# Designing a three-helix minibinder against FlbT

Two arginines are the odd ones out at this site on FlbT. Around them lie many acidic residues and patches of oily side chain, so a binder here must handle both charge and grease. The target is the flagellar biosynthesis repressor FlbT from Fodinicurvata, a protein that limits flagellin production in bacteria that carry it. The binder is an 85-residue minibinder.

Every structure here is a computer model, and every verdict rests on predicted interface quality, not on measured affinity.

Target sequence: MGLILKLKKGEHLIVNGALIRFETASKIVLKTKSAVMHDRQIMRPEEVTTPGARIYFAIQNAYMAEEGESATYVEQARARIVDFRQASGLSTVHETLDHITGFLENTDYFQALQLTRQLLEFEAALLDMADAGTPTDLDIQDEFQAEESAELEKVQ

Starting binder sequence: DLLAEAVRYAERWFSVSERDPEENAFLAKFLMKLLRKVARNFRDFKEAKRLYRAFKKAKDDLDERRRYIQEMLDILAVDFDRAEQ

Backbone model:
Amino acid sequence: MGLILKLKKGEHLIVNGALIRFETASKIVLKTKSAVMHDRQIMRPEEVTTPGARIYFAIQNAYMAEEGESATYVEQARARIVDFRQASGLSTVHETLDHITGFLENTDYFQALQLTRQLLEFEAALLDMADAGTPTDLDIQDEFQAEESAELEKVQ
Amino acid sequence: DLLAEAVRYAERWFSVSERDPEENAFLAKFLMKLLRKVARNFRDFKEAKRLYRAFKKAKDDLDERRRYIQEMLDILAVDFDRAEQ
């Protein structure tokens, strides 16, 4: 009974807060229960482009911080949570933010990160909605031209 | 409902964003996509496109870029409110 992880050369893993880089492709087994973040869950500085990403990155820094150094990152995360809360009117988002704040207060940074992924998914959904079915400039021009023609017909 | 949340999110994103050029560029692009969905007349759409092009040309002047984003947000708010009626 164990978790099997496959890592490529240069990939990172965080196990119970320890950051590990694999110098060679490896297959490992975690034989006991562990808090694990796979490489693709580890946010890079260049990926911090949204309010949700700012929260995630601050908490990630708190999670990896040496003993006694997490407070600054926690305060940054809390400030970004306030900003995010003001940006959304959805009660489910507000509940998620409140739960993240609770985990931060209890220094449970791993659980805070797991829950913050829901904010990242929310942002992704908004961005995807903006792109989905987006009319072209020609579609918009045709729509308004049709409205003008219909209005002129009424006058006649 | 999700469109309304996206519009609100864009408005508040501007109000809480830092003066980071990359974040502002991402926001301006997002606004232009939203305006394509909600524009209610050709004049507003043309003005939004003009502002977005001006935003892209003003890459060394953060204050000017922020003004263009604000003007795009102003159009978005009016056209979205009109769409809801």

The target's arginines are Arg54 and Arg80. In the starting model, binder helix 1 lies near target residues Pro51, Phe84 and Ala87, helix 2 runs along Leu127 to Asp131, and helix 3 sits by Asp137 and Phe144. Each mutant below is built on the best design so far.

## 1. F30N and F45Y

Binder Phe30, in helix 2, rests against target Leu126, Leu127 and Ala130. Phe45, in helix 3, touches Asp137 and Ile140. The mutations are F30N and F45Y.

This mutant is expected to be a weaker binder, so the starting design stays the best design so far. The model gives no reliable placement for the new side chains. A likely reason is that Asn30 puts a polar group where the target offers mostly hydrophobic surface.

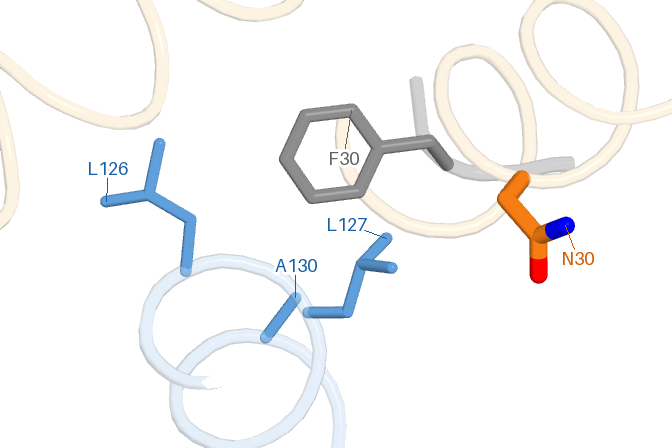
F30N modelled in the earlier design's pose near Leu126, Leu127 and Ala130, with the old side chain gray, the new one orange and the target's residues blue. In every panel, a dashed line is a polar contact in that particular model; the discussion ignores those that don't recur across predictions.

## 2. E18L, E23R and R40I

Two binder acids face the target's arginines: Glu18, in a loop, forms a salt bridge with Arg80, and Glu23, in helix 2, forms one with Arg54. Loop residue Arg40 only grazes Phe144. The mutations are E18L, E23R and R40I.

Computed binding goes down, and all three are dropped. The new contacts can't be read with confidence, but charge offers a plausible cause: Leu18 is neutral, and Arg23 would set positive against positive at Arg54.

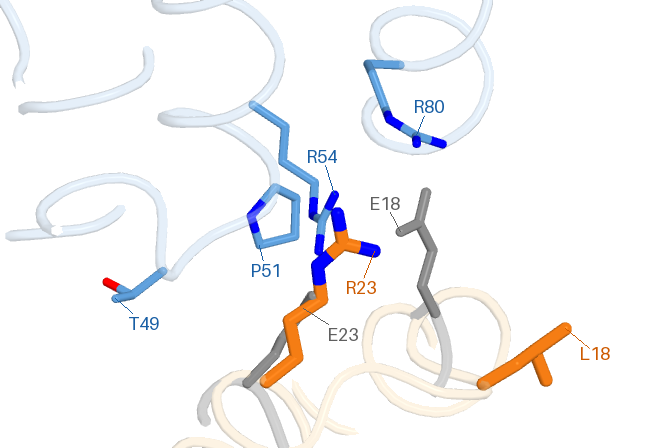
E18L and E23R modelled in the earlier design's pose, with Thr49, Pro51, Arg54 and Arg80 of the target.

## 3. A6M, R12L and F42L

All three mutations concern modest contacts. In helix 1, Ala6 lightly meets target Leu126 and Met129, while Arg12 lies against Gln86 and Ala87. Phe42, near the start of helix 3, touches Gln141 and Phe144. They become Met6, Leu12 and Leu42.

The predicted effect is negative, and the best design so far is unchanged. With three mutations at once and no dependable pose, the cause stays open.

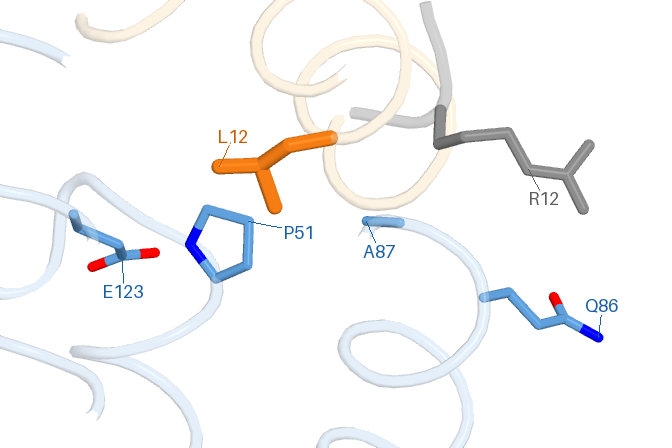
R12L modelled in the earlier design's pose beside Pro51, Gln86, Ala87 and Glu123.

## 4. R12Y and F42P

Positions 12 and 42 change again, this time to tyrosine and proline. The residues being replaced are still Arg12, against Gln86 and Ala87, and Phe42, against Gln141 and Phe144.

This is a far better predicted binder, and both mutations are carried forward. Tyr12 now lies against Pro51, Asp83, Phe84 and Ala87, and hydrogen-bonds to the backbone of Arg80. Pro42 makes no lasting contact, and binder Arg36 loses its salt bridge with Asp137. The aromatic ring probably suits the hydrophobic surface around Phe84, though F42P may also contribute.

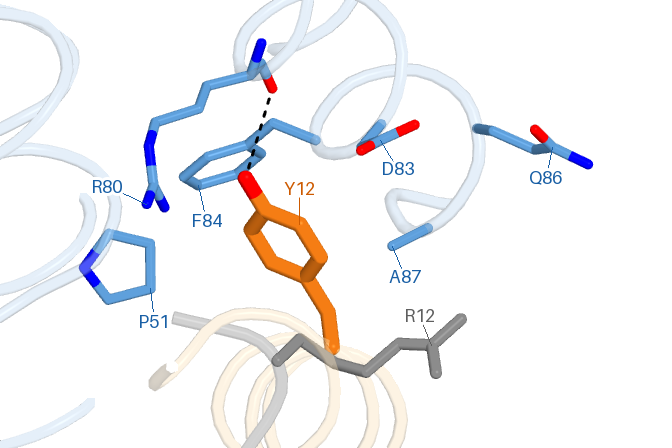
R12Y with target residues Pro51, Arg80, Asp83, Phe84, Gln86 and Ala87.

## 5. W13F and K33R

Trp13, in helix 1, sits on Thr50 and Pro51. Lys33, in helix 2, touches Ala130 and Asp131 and forms a salt bridge with Asp131. The mutations W13F and K33R keep an aromatic ring and a positive charge, respectively.

The pair is predicted to strengthen binding and becomes part of the best design so far. Phe13 keeps both of the old contacts. Arg33 holds the salt bridge and also reaches Leu127, which may help, but the two effects can't be separated.

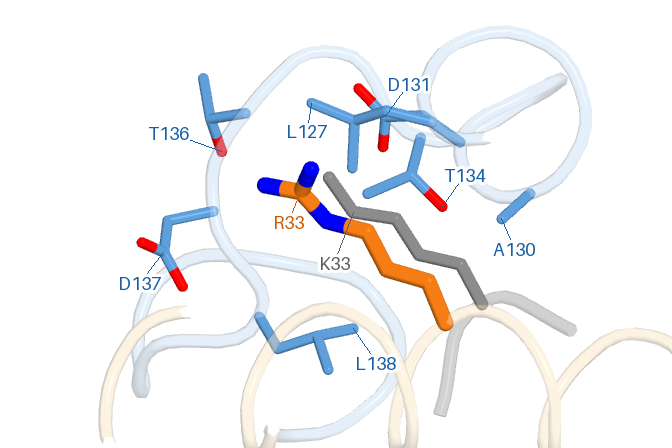
K33R near Leu127, Ala130, Asp131, Asp137 and neighboring target residues.

## 6. F26H, R33K and K37R

Three helix 2 residues change. Phe26 touches Thr50. Arg33 contacts Leu127, Ala130 and Asp131, with its salt bridge to Asp131. Lys37 hydrogen-bonds to the backbone of Met129 and lies along Met129 and Ala130. The mutations are F26H, R33K and K37R.

Computed binding goes up, and all three are kept. His26 now meets Thr49 as well as Thr50, Lys33 retains every contact, and Arg37 keeps its hydrogen bond but leaves Ala130. A more polar ring may suit the two threonines better.

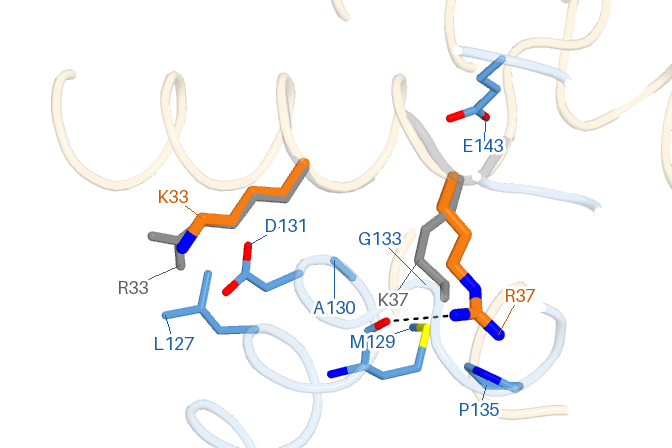
R33K and K37R beside Leu127, Met129, Ala130, Asp131 and Glu143.

## 7. A6M and R8H

Ala6 still only skims Leu126 and Met129. Arg8, also in helix 1, hydrogen-bonds to the backbone of target Ala87. The mutations are A6M and R8H.

The result is a poorer predicted binder, and neither mutation is kept. Met6 gains firm contact with Leu126, Met129 and Ala130, yet binder residues Leu2, Leu3 and Arg37 each lose a contact nearby. The larger side chain may be crowding them. His8 also loses the hydrogen bond.

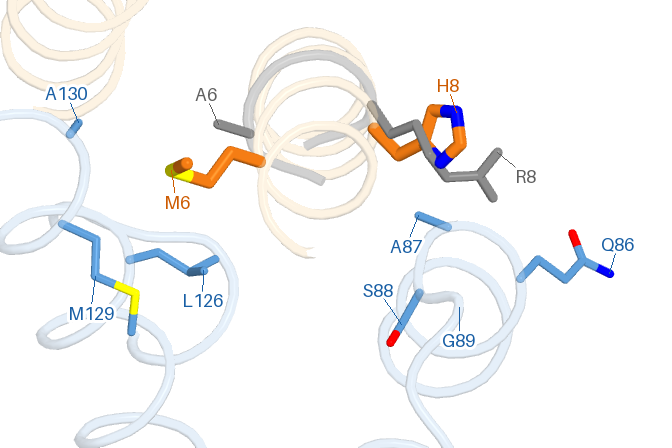
A6M and R8H with target residues Gln86, Ala87, Leu126, Met129 and Ala130.

## 8. L3M and R36L

Leu3, near the start of helix 1, rests on Met129. Arg36, in helix 2, lightly touches Glu143. The mutations are L3M and R36L.

This mutant is expected to be a much weaker binder, and the best design so far stands. Met3 has a looser hold on Met129, and Leu36 has no stable contact. The whole pose also moves: Tyr12 loses Pro51 and Phe84, and Phe13 loses Thr50. That lost aromatic contact is a reasonable explanation, whichever mutation causes the shift.

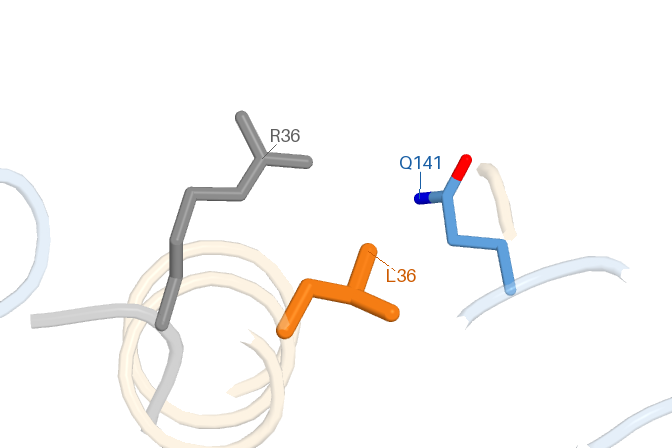
R36L near target residue Gln141, with the old binder laid onto the new pose.

## 9. D20N, E22R and K33L

Asp20, in a loop, forms a salt bridge with Arg54. Glu22, at the start of helix 2, brushes Thr49. Lys33 has its salt bridge with Asp131 and touches Leu127 and Ala130. The mutations are D20N, E22R and K33L.

Binding is predicted to strengthen, and all three mutations are carried forward. Two salt bridges disappear, but Arg22 settles against Glu46 and Thr49, and Leu33 reaches Phe144 while keeping Ala130 and Asp131. One likely gain is charge: position 22 now offers Glu46 an opposite charge instead of a like one.

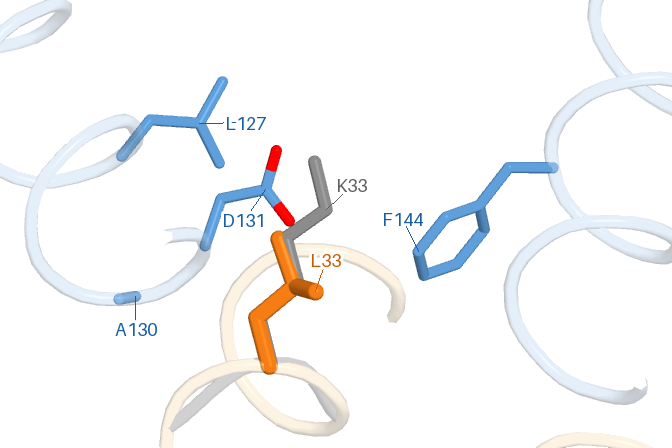
K33L with target residues Leu127, Ala130, Asp131 and Phe144, and the old binder laid onto the new pose.

## 10. A6S, R8L and R53L

Ala6 has its slight contact with Leu126 and Met129, and Arg8 its hydrogen bond to the backbone of Ala87. Arg53, in helix 3, forms salt bridges with Asp139 and Glu143. The mutations are A6S, R8L and R53L.

Computed binding is about the same, so the best design so far is kept. Ser6 behaves like Ala6, Leu8 only grazes Ala87 and Gly89, and Leu53 moves to Glu151. The contacts don't explain why losing these polar links costs so little.

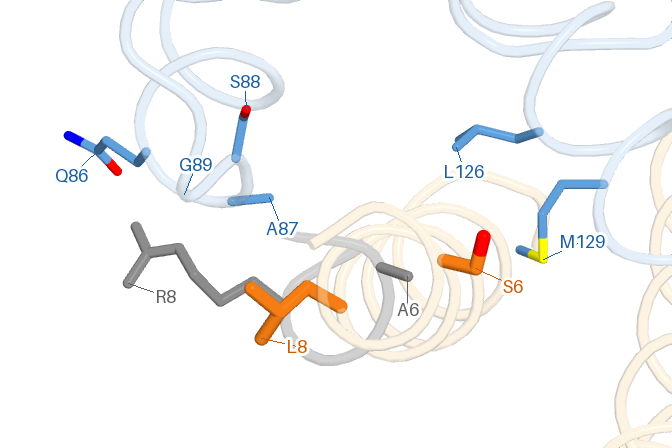
A6S and R8L near Gln86, Ala87, Ser88, Gly89, Leu126 and Met129.

## 11. Y12W and L33R

Tyr12 lies against Pro51, Asp83, Phe84 and Ala87, and Leu33 against Ala130, Asp131 and Phe144. The mutations are Y12W and L33R.

The pair is a weaker predicted binder and is set aside. Trp12 keeps all four contacts, but its neighbor Tyr9 loses Pro51, perhaps because the larger ring crowds it. Arg33 gives up Phe144 for Leu127.

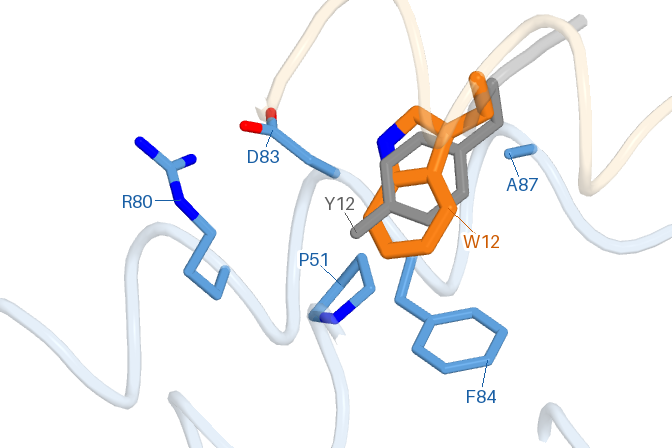
Y12W with target residues Pro51, Arg80, Asp83, Phe84 and Ala87.

## 12. Y12I and H26W

Tyr12 has the same four partners, and His26 lies over Thr49 and Thr50. The mutations are Y12I and H26W.

The predicted effect is strongly negative, and neither mutation is kept. Ile12 holds on to Ala87 alone, while Trp26 keeps both threonines. Losing the aromatic ring at position 12 is the likelier cause, though H26W isn't cleared.

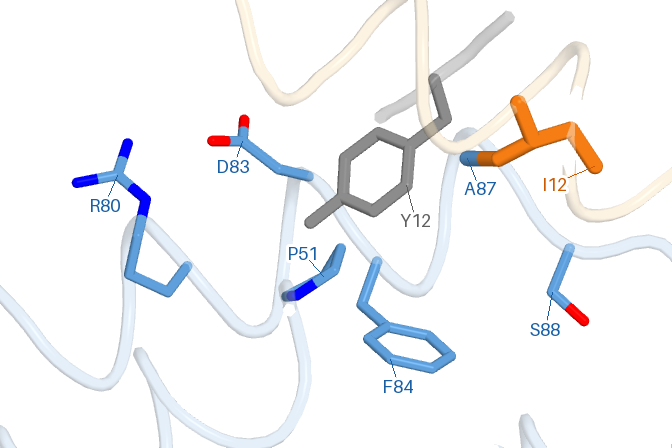
Y12I with target residues Pro51, Arg80, Asp83, Phe84, Ala87 and Ser88.

## 13. L2M, M32Y and K56Q

Leu2 rests on Leu126 and Met129, Met32 on Ile140, and Lys56, in helix 3, forms a salt bridge with Glu143. The mutations are L2M, M32Y and K56Q.

Predicted binding hardly changes, and the best design so far remains. Met2 spreads light contact over Leu90, Phe122, Leu126 and Met129, Tyr32 just reaches Glu143, and Gln56 holds nothing steadily. Why these looser contacts carry no clear cost isn't evident from the model.

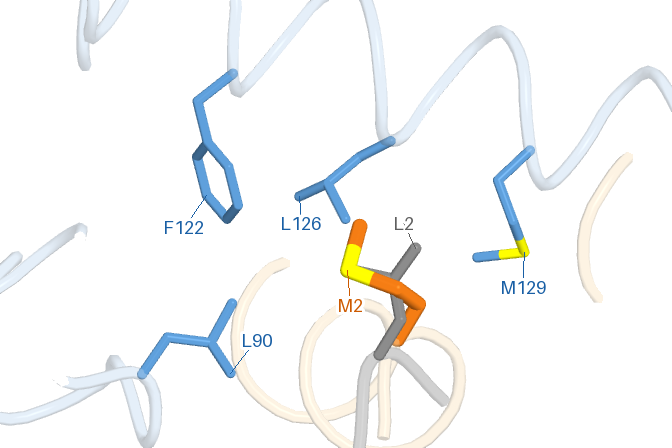
L2M with target residues Leu90, Phe122, Leu126 and Met129.

## 14. Y12W and L34A

Here Y12W returns beside a new partner, L34A. Tyr12 has its four contacts as before, and Leu34, in helix 2, rests on Ala130.

This mutant is expected to bind much more weakly, and it is dropped. Trp12 again keeps its partners while Tyr9 loses Pro51. Ala34 scarcely meets Ala130, and Phe30 loses that residue too. The smaller side chain probably leaves hydrophobic surface poorly covered.

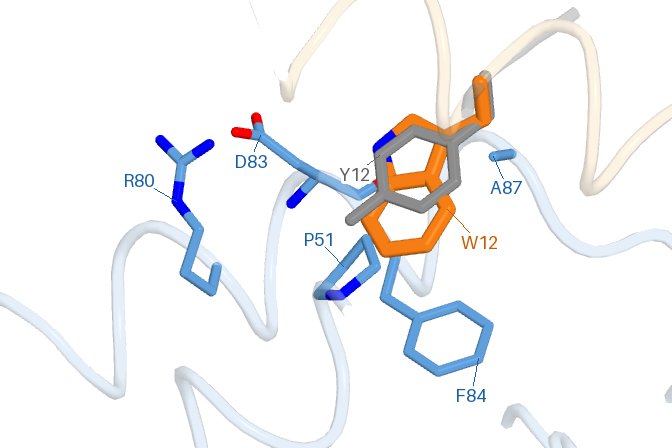
Y12W, here paired with L34A, beside Pro51, Arg80, Asp83, Phe84 and Ala87.

## 15. E23Q, Y52E and K56R

Glu23 touches Thr49 and forms a salt bridge with Arg54. In helix 3, Tyr52 lies on Glu143 and Phe144, and Lys56 pairs with Glu143. The mutations are E23Q, Y52E and K56R.

Computed binding stays level, and the best design so far doesn't change. Gln23 still touches Thr49 and Arg54 without the salt bridge, and the backbone of binder Val16 now hydrogen-bonds to Arg54, which may offset part of the loss. Glu52 and Arg56 make no lasting contact.

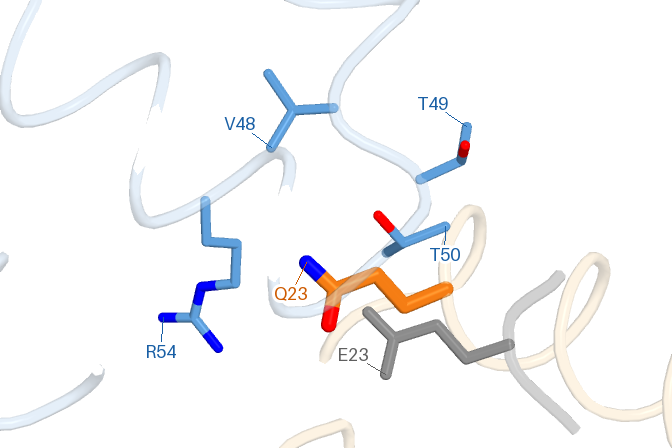
E23Q with target residues Val48, Thr49, Thr50 and Arg54.

## 16. Y12K and L33K

Tyr12, on Pro51, Asp83, Phe84 and Ala87, and Leu33, on Ala130, Asp131 and Phe144, both become lysine: Y12K and L33K.

This is a far poorer predicted binder, and neither mutation is kept. Lys12 finds Asp83, Ala87 and Gln86, with a hydrogen bond to Gln86, but loses Pro51 and Phe84. Lys33 regains its salt bridge with Asp131 and loses Phe144. The pose shifts as well. Charge seems a poor substitute for hydrophobic contact here.

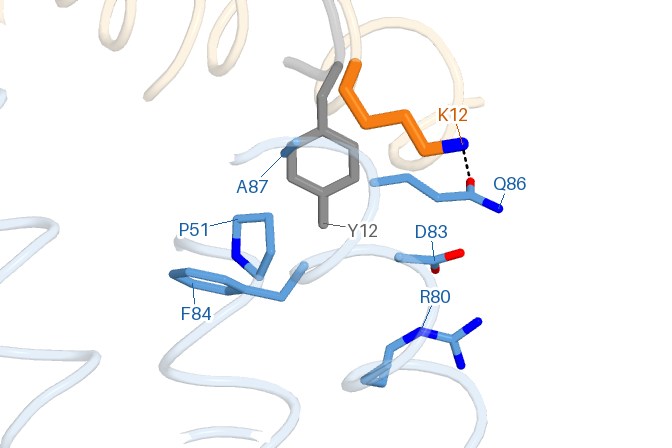
Y12K with target residues Pro51, Arg80, Asp83, Phe84, Gln86 and Ala87.

## The final design

The overall best is the mutant from trial 9, which carries R12Y, W13F, D20N, E22R, F26H, K33L, K37R and F42P. It is predicted to bind far more strongly than the starting design.

Final binder sequence: DLLAEAVRYAEYFFSVSERNPRENAHLAKFLMLLLRRVARNPRDFKEAKRLYRAFKKAKDDLDERRRYIQEMLDILAVDFDRAEQ

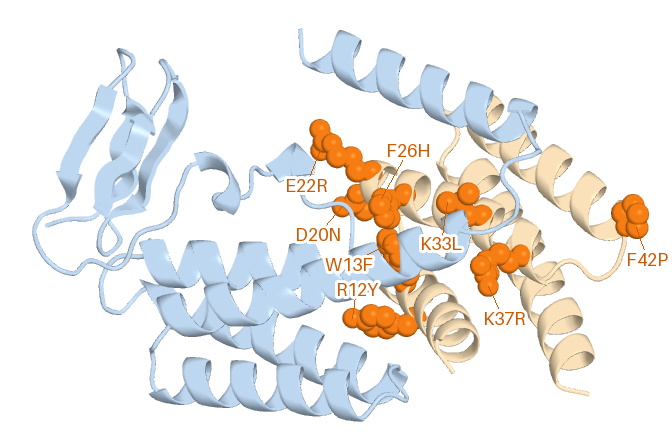
The whole final complex, with the target pale blue, the binder pale orange and the side chains that differ from the start shown as orange spheres.

## What this target wants from a binder

The predictions favor an aromatic side chain at binder position 12, against Pro51, Phe84 and Ala87. Tyrosine fares best; tryptophan, isoleucine and lysine all appear in weaker mutants, though always with a second mutation.

Along helix 2, they favor hydrophobic residues at positions 30 and 34, facing Ala130 and its neighbors. Leucine at 33 reaches Phe144 and belongs to the best design, but lysine and arginine also served in earlier improved designs. Histidine suits position 26, by Thr49 and Thr50.

Charge should match the local surface. Arginine at 22 sits well by Glu46, and arginine at 37 reaches the backbone of Met129. Near Arg54, glutamate or glutamine at 23 looks safer than arginine.

It seems wise to avoid a bulky residue at position 6, since methionine appears in two weaker mutants, and to avoid losing Arg36 or Leu3, which changed together in a much weaker one. Positions 8, 53 and 56 look more forgiving, but they were never tested alone, so offsetting effects remain possible.